Tuning an antibody against a bacteriocin immunity protein

The target was a bacteriocin immunity protein from Leuconostoc, a type of protein that protects a bacterium from its own antimicrobial peptide. The site was a largely helical surface on which nonpolar side chains lay among acidic and basic ones.

Target sequence: MNSQKQQLWDNMSVLVTDNTLSEMEKEILGIANKALRGGLDEEMIAIDLKHELSFLSSNQPLSKNMGPFLTELSRLYLDYDRRDNMSI

Starting antibody variable domains: VH: QVQLVQSGAEVKKPGASVKVSCKASGYTFTSQYINWVRQATGQGLEWMGWIDPDDGRTGYAQKFQGRVTMTRNTSISTAYMELSSLRSEDTAVYYCARLDFIVFYKFFGYWGQGTTVTVSS VL: QSVLTQPPSVSAAPGQKVTISCSGSSSNIGSFAVSWYQQLPGTAPKLLIYDNNKRASGIPDRFSGSKSGTSATLGITGLQTGDEADYYCGTRGPNSPLSSVFGGGTKLTVL

Residues are numbered sequentially along each chain, without an antibody numbering scheme. All structures and binding effects were computed, and confirming them would take experiments. Each trial was built on the running best, initially the starting design, and compared with it.

The first trial changed heavy-chain glutamine 32 to tyrosine. The glutamine had no steady contact with the target. This mutation was predicted to favor binding and was kept. The tyrosine only grazed the target's Lys34, so it may have added a little packing, although the contacts offered no clear explanation.

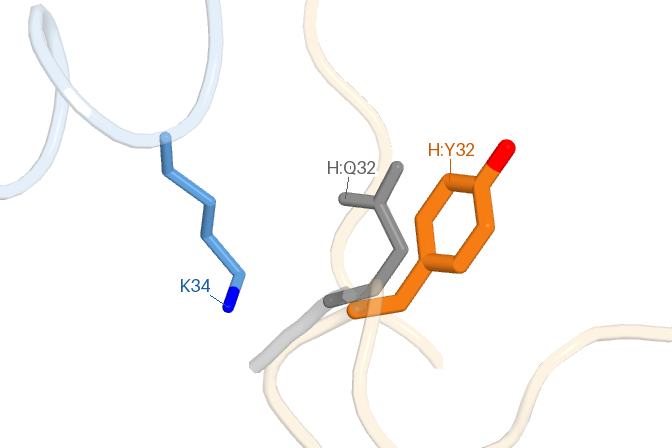
Heavy-chain glutamine 32 to tyrosine beside target Lys34, with the old side chain gray, the new one orange and target residues blue. The close-ups each come from a single predicted structure, whose polar contacts are dashed; the text goes by what most predictions agree on, which may be fewer bonds.

The second trial changed light-chain serine 31 to arginine. The serine had made a backbone hydrogen bond to the target's His51 and rested against its Phe55. Predicted binding went up, and the arginine was carried forward. It still lay against Phe55 but lacked the hydrogen bond. Elsewhere, light-chain Leu98 gained a backbone hydrogen bond to target Glu27, while heavy-chain Tyr105 and light-chain Phe32 lost packing. This mixed exchange pointed to no single cause.

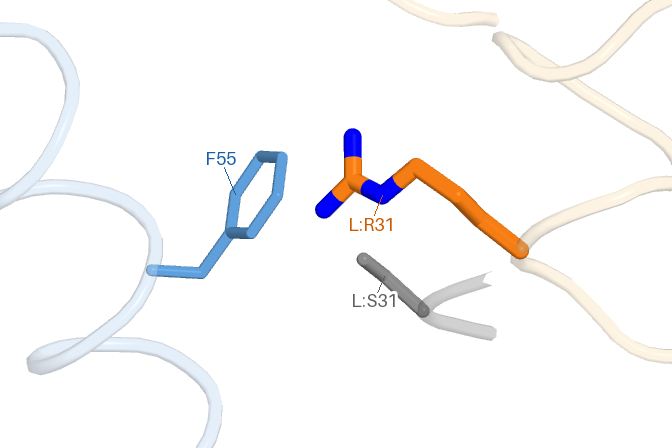
Light-chain serine 31 to arginine beside target Phe55.

The third trial combined heavy-chain serine 31 to aspartate with heavy-chain tyrosine 105 to arginine. The serine had brushed target Lys34, and the tyrosine by then had no stable partner. Placed in the running best, the pair shifted computed binding favorably, and both were kept. Asp31 likewise brushed Lys34, while Arg105 formed a salt bridge with target Asp48. Each new charge lay near an opposite one, which plausibly helped, but neither mutation could be credited alone.

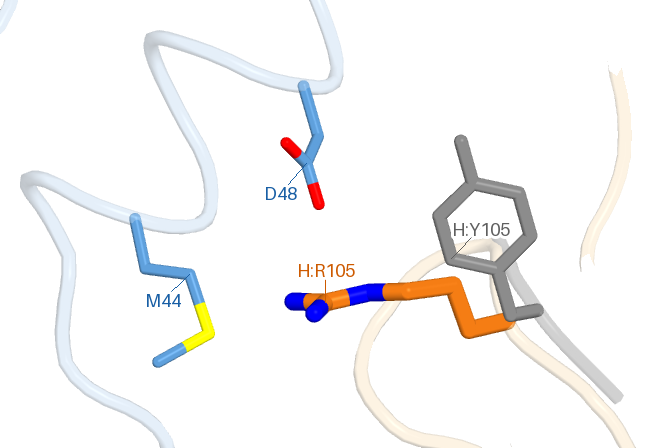
Heavy-chain tyrosine 105 to arginine with target Met44 and Asp48.

The fourth trial changed heavy-chain aspartate 52 to leucine and heavy-chain phenylalanine 101 to threonine. The aspartate had formed a salt bridge with target Lys34, and the phenylalanine had packed against target Lys34 and Ala35. Together the mutations were predicted to disfavor binding and were dropped. Neither new residue held a contact, and heavy-chain Asp54 lost its salt bridge to target Arg37. Removing both charge pairing and packing around Lys34 was the likely cost.

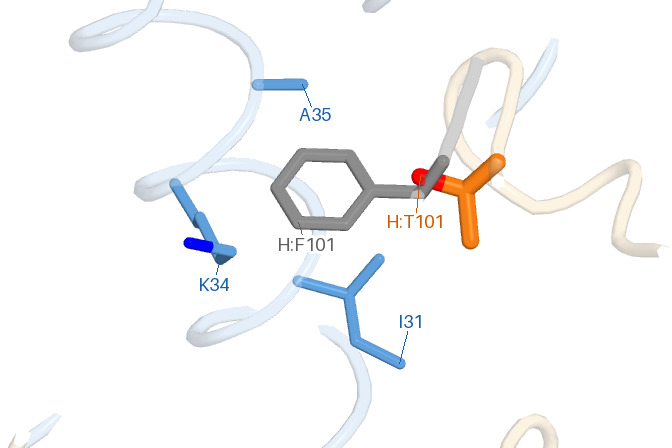
Heavy-chain phenylalanine 101 to threonine with target Ile31, Lys34 and Ala35.

The fifth trial changed heavy-chain valine 103 to lysine. The valine had sat against target Met44, Ile45 and Asp48. Modelled binding went down, so valine stayed. The lysine packed only against Met44 and made no salt bridge with Asp48. A long, charged side chain probably fitted this partly nonpolar patch less well than a short, branched one.

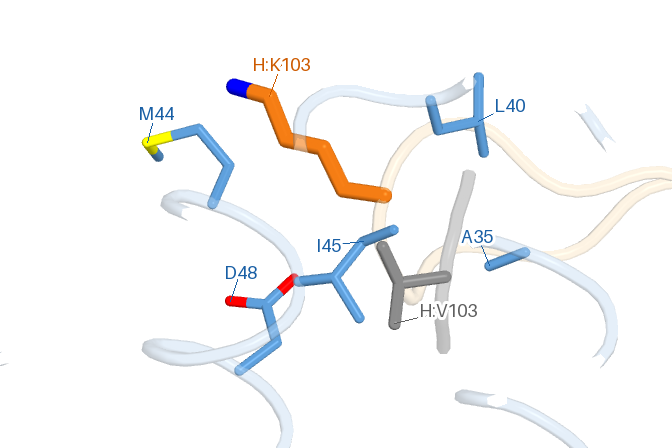
Heavy-chain valine 103 to lysine with target Met44, Ile45 and Asp48.

The sixth trial changed heavy-chain tyrosine 33 to glutamate. The ring had lain against target Ile31 and Lys34. In the running best, this mutation caused a large unfavorable shift in predicted binding and was discarded. The glutamate formed a salt bridge with Lys34, but heavy-chain Thr30 and Phe101 lost contacts with that lysine, and heavy-chain Trp50 lost its packing on target Glu27. A new charge pair apparently could not replace the ring and the contacts around it.

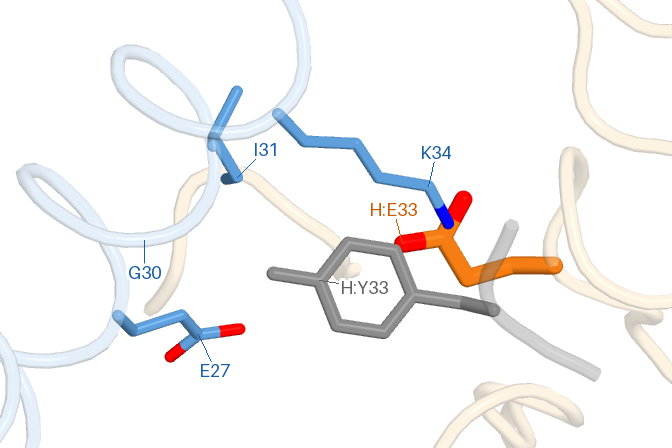
Heavy-chain tyrosine 33 to glutamate with target Glu27, Ile31 and Lys34.

The seventh trial changed light-chain arginine 92 to tyrosine. The arginine had made a salt bridge with target Glu52. The mutation was computed to disfavor binding and was not kept. The tyrosine found no steady partner. Light-chain Arg31 paired with Glu52 instead, which suggested that a bridge from another position was not an equal substitute.

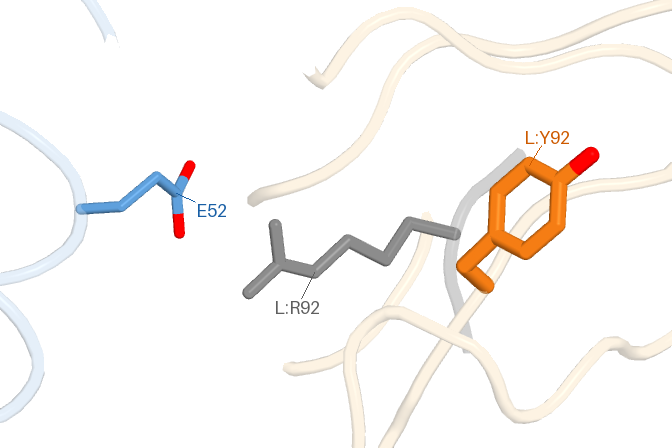
Light-chain arginine 92 to tyrosine beside target Glu52.

The eighth trial changed heavy-chain aspartate 52 to tyrosine, replacing the salt-bridge partner of target Lys34. Predicted binding fell, and aspartate was retained. The tyrosine packed against Lys34, but the antibody shifted on the target, and heavy-chain Tyr33 lost its packing on target Ile31 and Lys34. As the earlier leucine had hinted, this position seemed to need a small, acidic side chain.

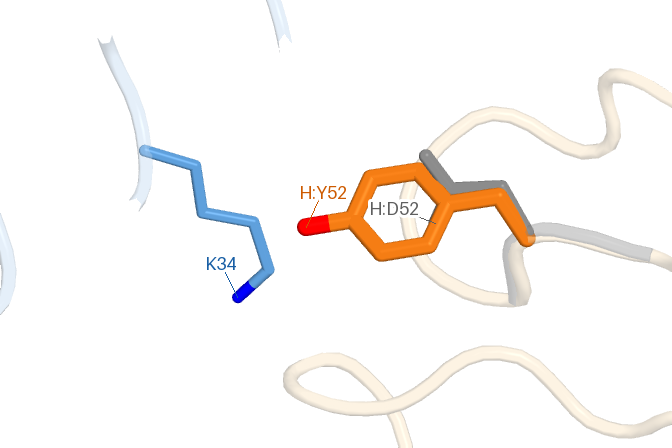
Heavy-chain aspartate 52 to tyrosine beside target Lys34, with the old binder laid onto the new pose.

The ninth trial changed heavy-chain arginine 105 to lysine. The arginine had been paired with target Asp48. Placed in the running best, the mutation left modelled binding about where it was, and arginine stayed. The lysine made no lasting contact, so this salt bridge appeared dispensable, at least while the positive charge remained.

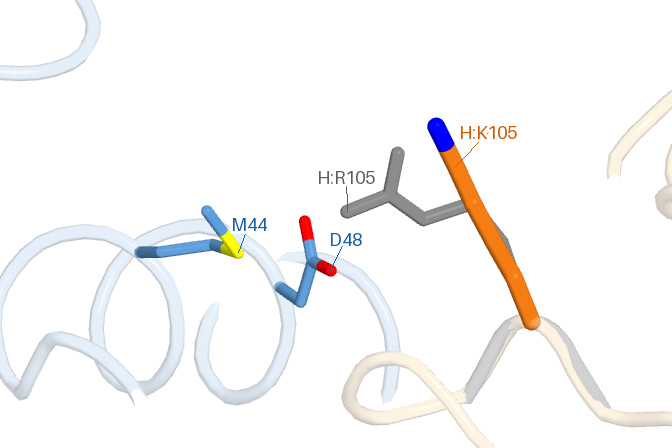
Heavy-chain arginine 105 to lysine with target Met44 and Asp48.

The tenth trial combined heavy-chain lysine 106 to leucine with light-chain phenylalanine 32 to tyrosine. The lysine had no steady contact, and the phenylalanine just reached target Glu52. The pair was predicted to favor binding and joined the running best. The leucine lightly touched target Ile31, and the tyrosine skimmed target Glu52 and Phe55. Removing a charge near nonpolar Ile31 may have helped, but these faint contacts did not show which mutation mattered.

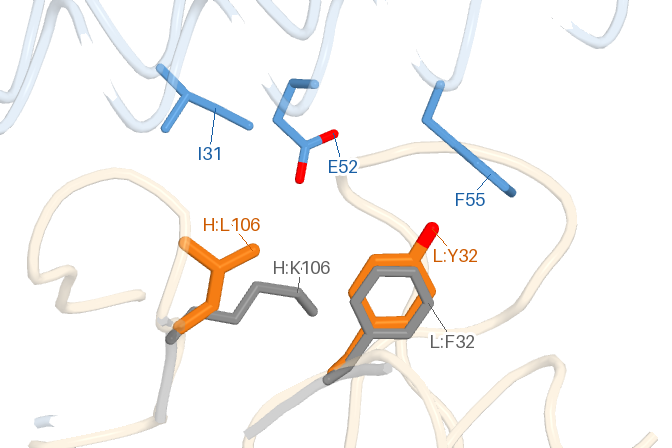
Light-chain phenylalanine 32 to tyrosine and heavy-chain lysine 106 to leucine with target Ile31, Glu52 and Phe55.

The eleventh trial changed heavy-chain aspartate 54 to tryptophan. The aspartate had formed a salt bridge with target Arg37. Computed binding essentially stayed put, and the mutation was not adopted. The tryptophan packed against Arg37. Aromatic rings can interact well with arginine, so one kind of contact may have compensated for the other.

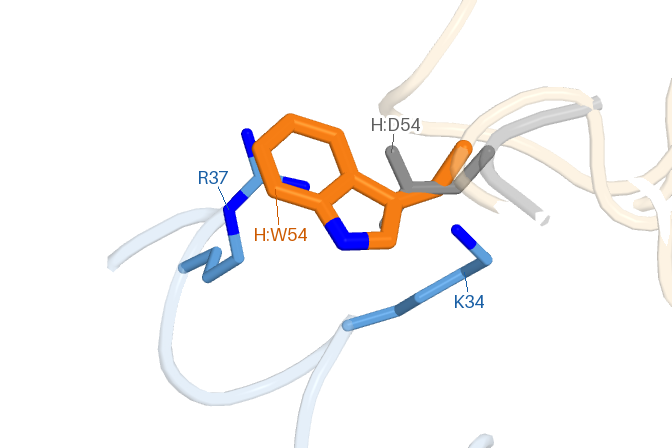
Heavy-chain aspartate 54 to tryptophan with target Lys34 and Arg37.

The twelfth trial changed heavy-chain arginine 57 to methionine. The arginine had hydrogen-bonded to the backbone of target Val16 while lying near the like charge of target Lys26. The mutation left predicted binding roughly unchanged and was set aside. Methionine held no contact, so the lost bond and the relieved repulsion perhaps cancelled.

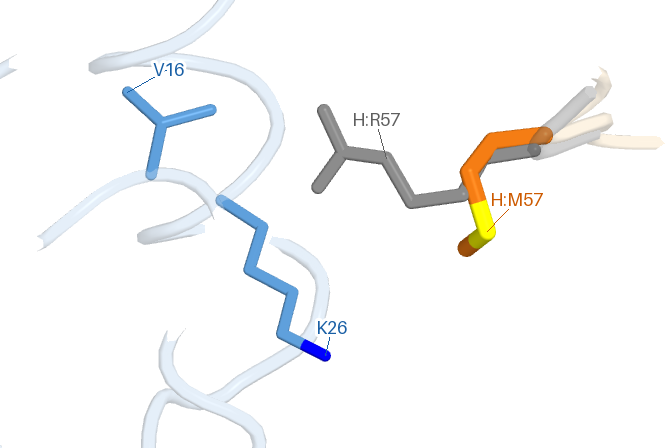
Heavy-chain arginine 57 to methionine with target Val16 and Lys26.

The thirteenth trial changed light-chain leucine 98 to lysine. The leucine had packed against target Glu27 and Ile31 and made a backbone hydrogen bond to Glu27. The mutation disfavored binding in the prediction and was dropped. Lysine kept both packing contacts but lost the hydrogen bond and formed no salt bridge. Its unpaired charge was probably a poor neighbor for Ile31.

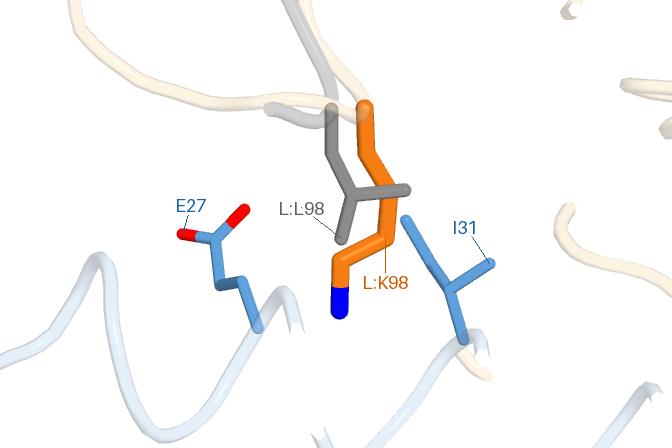
Light-chain leucine 98 to lysine with target Glu27 and Ile31.

The fourteenth trial paired heavy-chain tyrosine 33 to glutamate with light-chain arginine 31 to isoleucine. The tyrosine had packed against target Ile31 and Lys34 and hydrogen-bonded to the former's backbone, while the arginine had rested on target Phe55. Predicted binding went down sharply, and neither mutation was kept. The isoleucine still met Phe55, but the glutamate scarcely reached target Ile31, and heavy-chain Arg105 lost its salt bridge. Given the sixth trial, losing the tyrosine was probably sufficient, and the isoleucine's effect remained unknown.

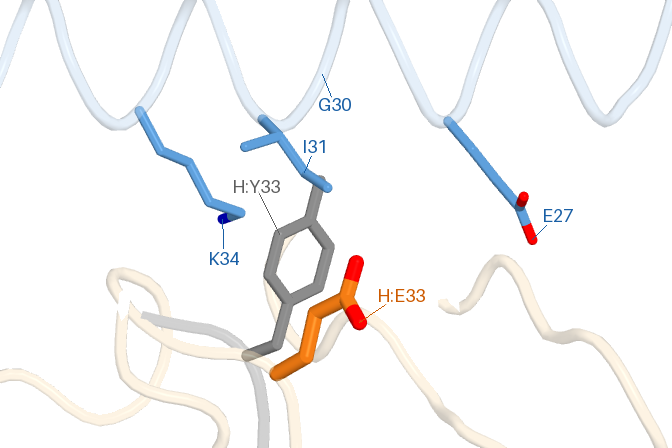
Heavy-chain tyrosine 33 to glutamate with target Glu27, Ile31 and Lys34.

The fifteenth trial changed heavy-chain threonine 30 to arginine. The threonine had made a backbone hydrogen bond to target Lys34. In the running best, the mutation left computed binding much as it was, so threonine stayed. The bond survived, presumably because it did not depend on the side chain, and the new charge near target Arg37 carried no evident penalty.

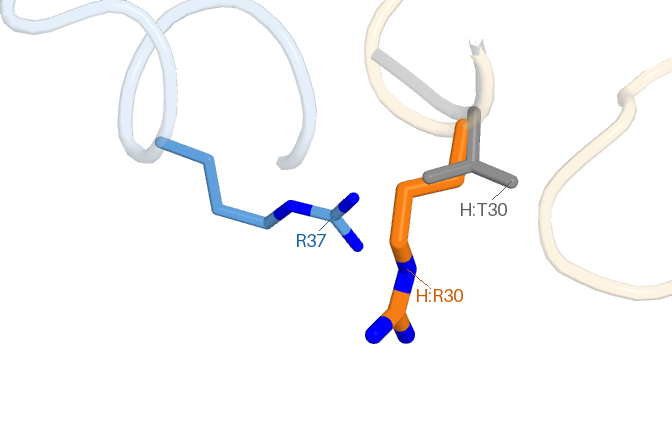
Heavy-chain threonine 30 to arginine beside target Arg37.

The sixteenth trial combined heavy-chain valine 103 to threonine with light-chain lysine 54 to leucine. The valine had packed against target Met44, Ile45 and Asp48, whereas the lysine had no stable contact. The pair had a neutral influence on predicted binding and was not carried forward. The leucine also lacked a partner. Threonine lost Met44 but kept the other two contacts and added a hydrogen bond to Asp48, suggesting that its valine-like shape preserved much of the fit.

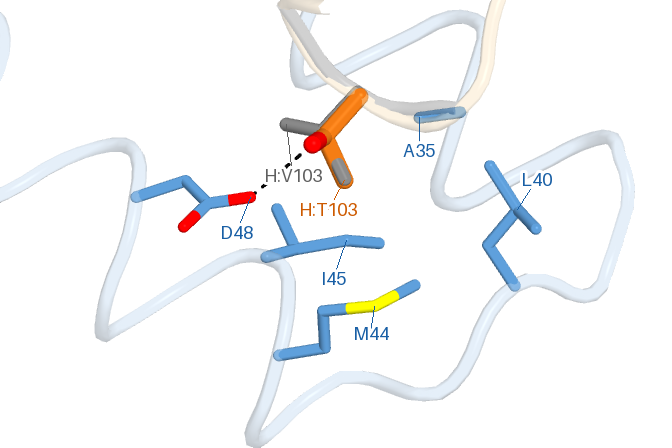
Heavy-chain valine 103 to threonine with target Met44, Ile45 and Asp48.

The best design overall came from the tenth trial. It differed from the start by heavy-chain Asp31, Tyr32, Arg105 and Leu106 and light-chain Arg31 and Tyr32. It was predicted to bind far better than the start, and its interface was modelled with confidence.

Final sequence: VH: QVQLVQSGAEVKKPGASVKVSCKASGYTFTDYYINWVRQATGQGLEWMGWIDPDDGRTGYAQKFQGRVTMTRNTSISTAYMELSSLRSEDTAVYYCARLDFIVFRLFFGYWGQGTTVTVSS VL: QSVLTQPPSVSAAPGQKVTISCSGSSSNIGRYAVSWYQQLPGTAPKLLIYDNNKRASGIPDRFSGSKSGTSATLGITGLQTGDEADYYCGTRGPNSPLSSVFGGGTKLTVL

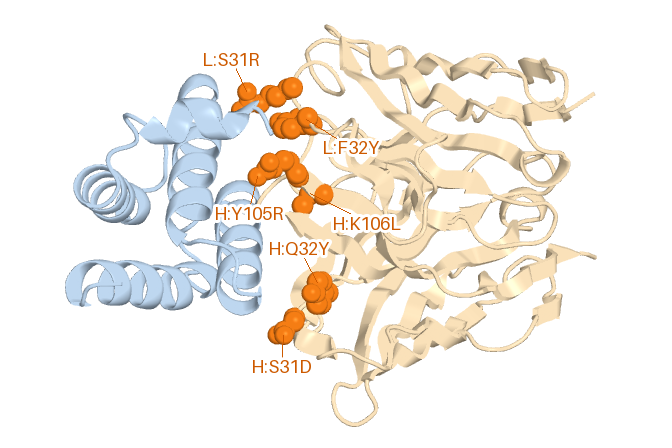
The whole final complex, with the target pale blue, the binder pale orange and side chains that differ from the start as orange spheres.

Overall, the predictions favored nonpolar packing flanked by matched charges. Around target Ile31 and Lys34, they preferred the aromatic heavy-chain Tyr33 and the small, acidic heavy-chain Asp52. They also favored a short, branched residue at heavy-chain 103 against target Ile45 and Asp48, leucine at light-chain 98 against target Glu27 and Ile31, and arginine at light-chain 92 opposite target Glu52. Tyrosine at heavy-chain 32 and arginine at light-chain 31 each helped individually, whereas the other retained mutations were introduced only in pairs. Heavy-chain Phe104 spanned target Ile28, Ile31, Asp48, Leu49 and Glu52, but was never varied.

Heavy-chain Asp31 and Asp54 both paired with target Arg37 in the final model, although position 54, like heavy-chain 30, 57 and 105, tolerated a substitution. The predictions argued against lysine at heavy-chain 103 or light-chain 98, against removing the charged partners of target Lys34 and Glu52, and most strongly against exchanging heavy-chain Tyr33 for glutamate, even when that exchange gained a salt bridge.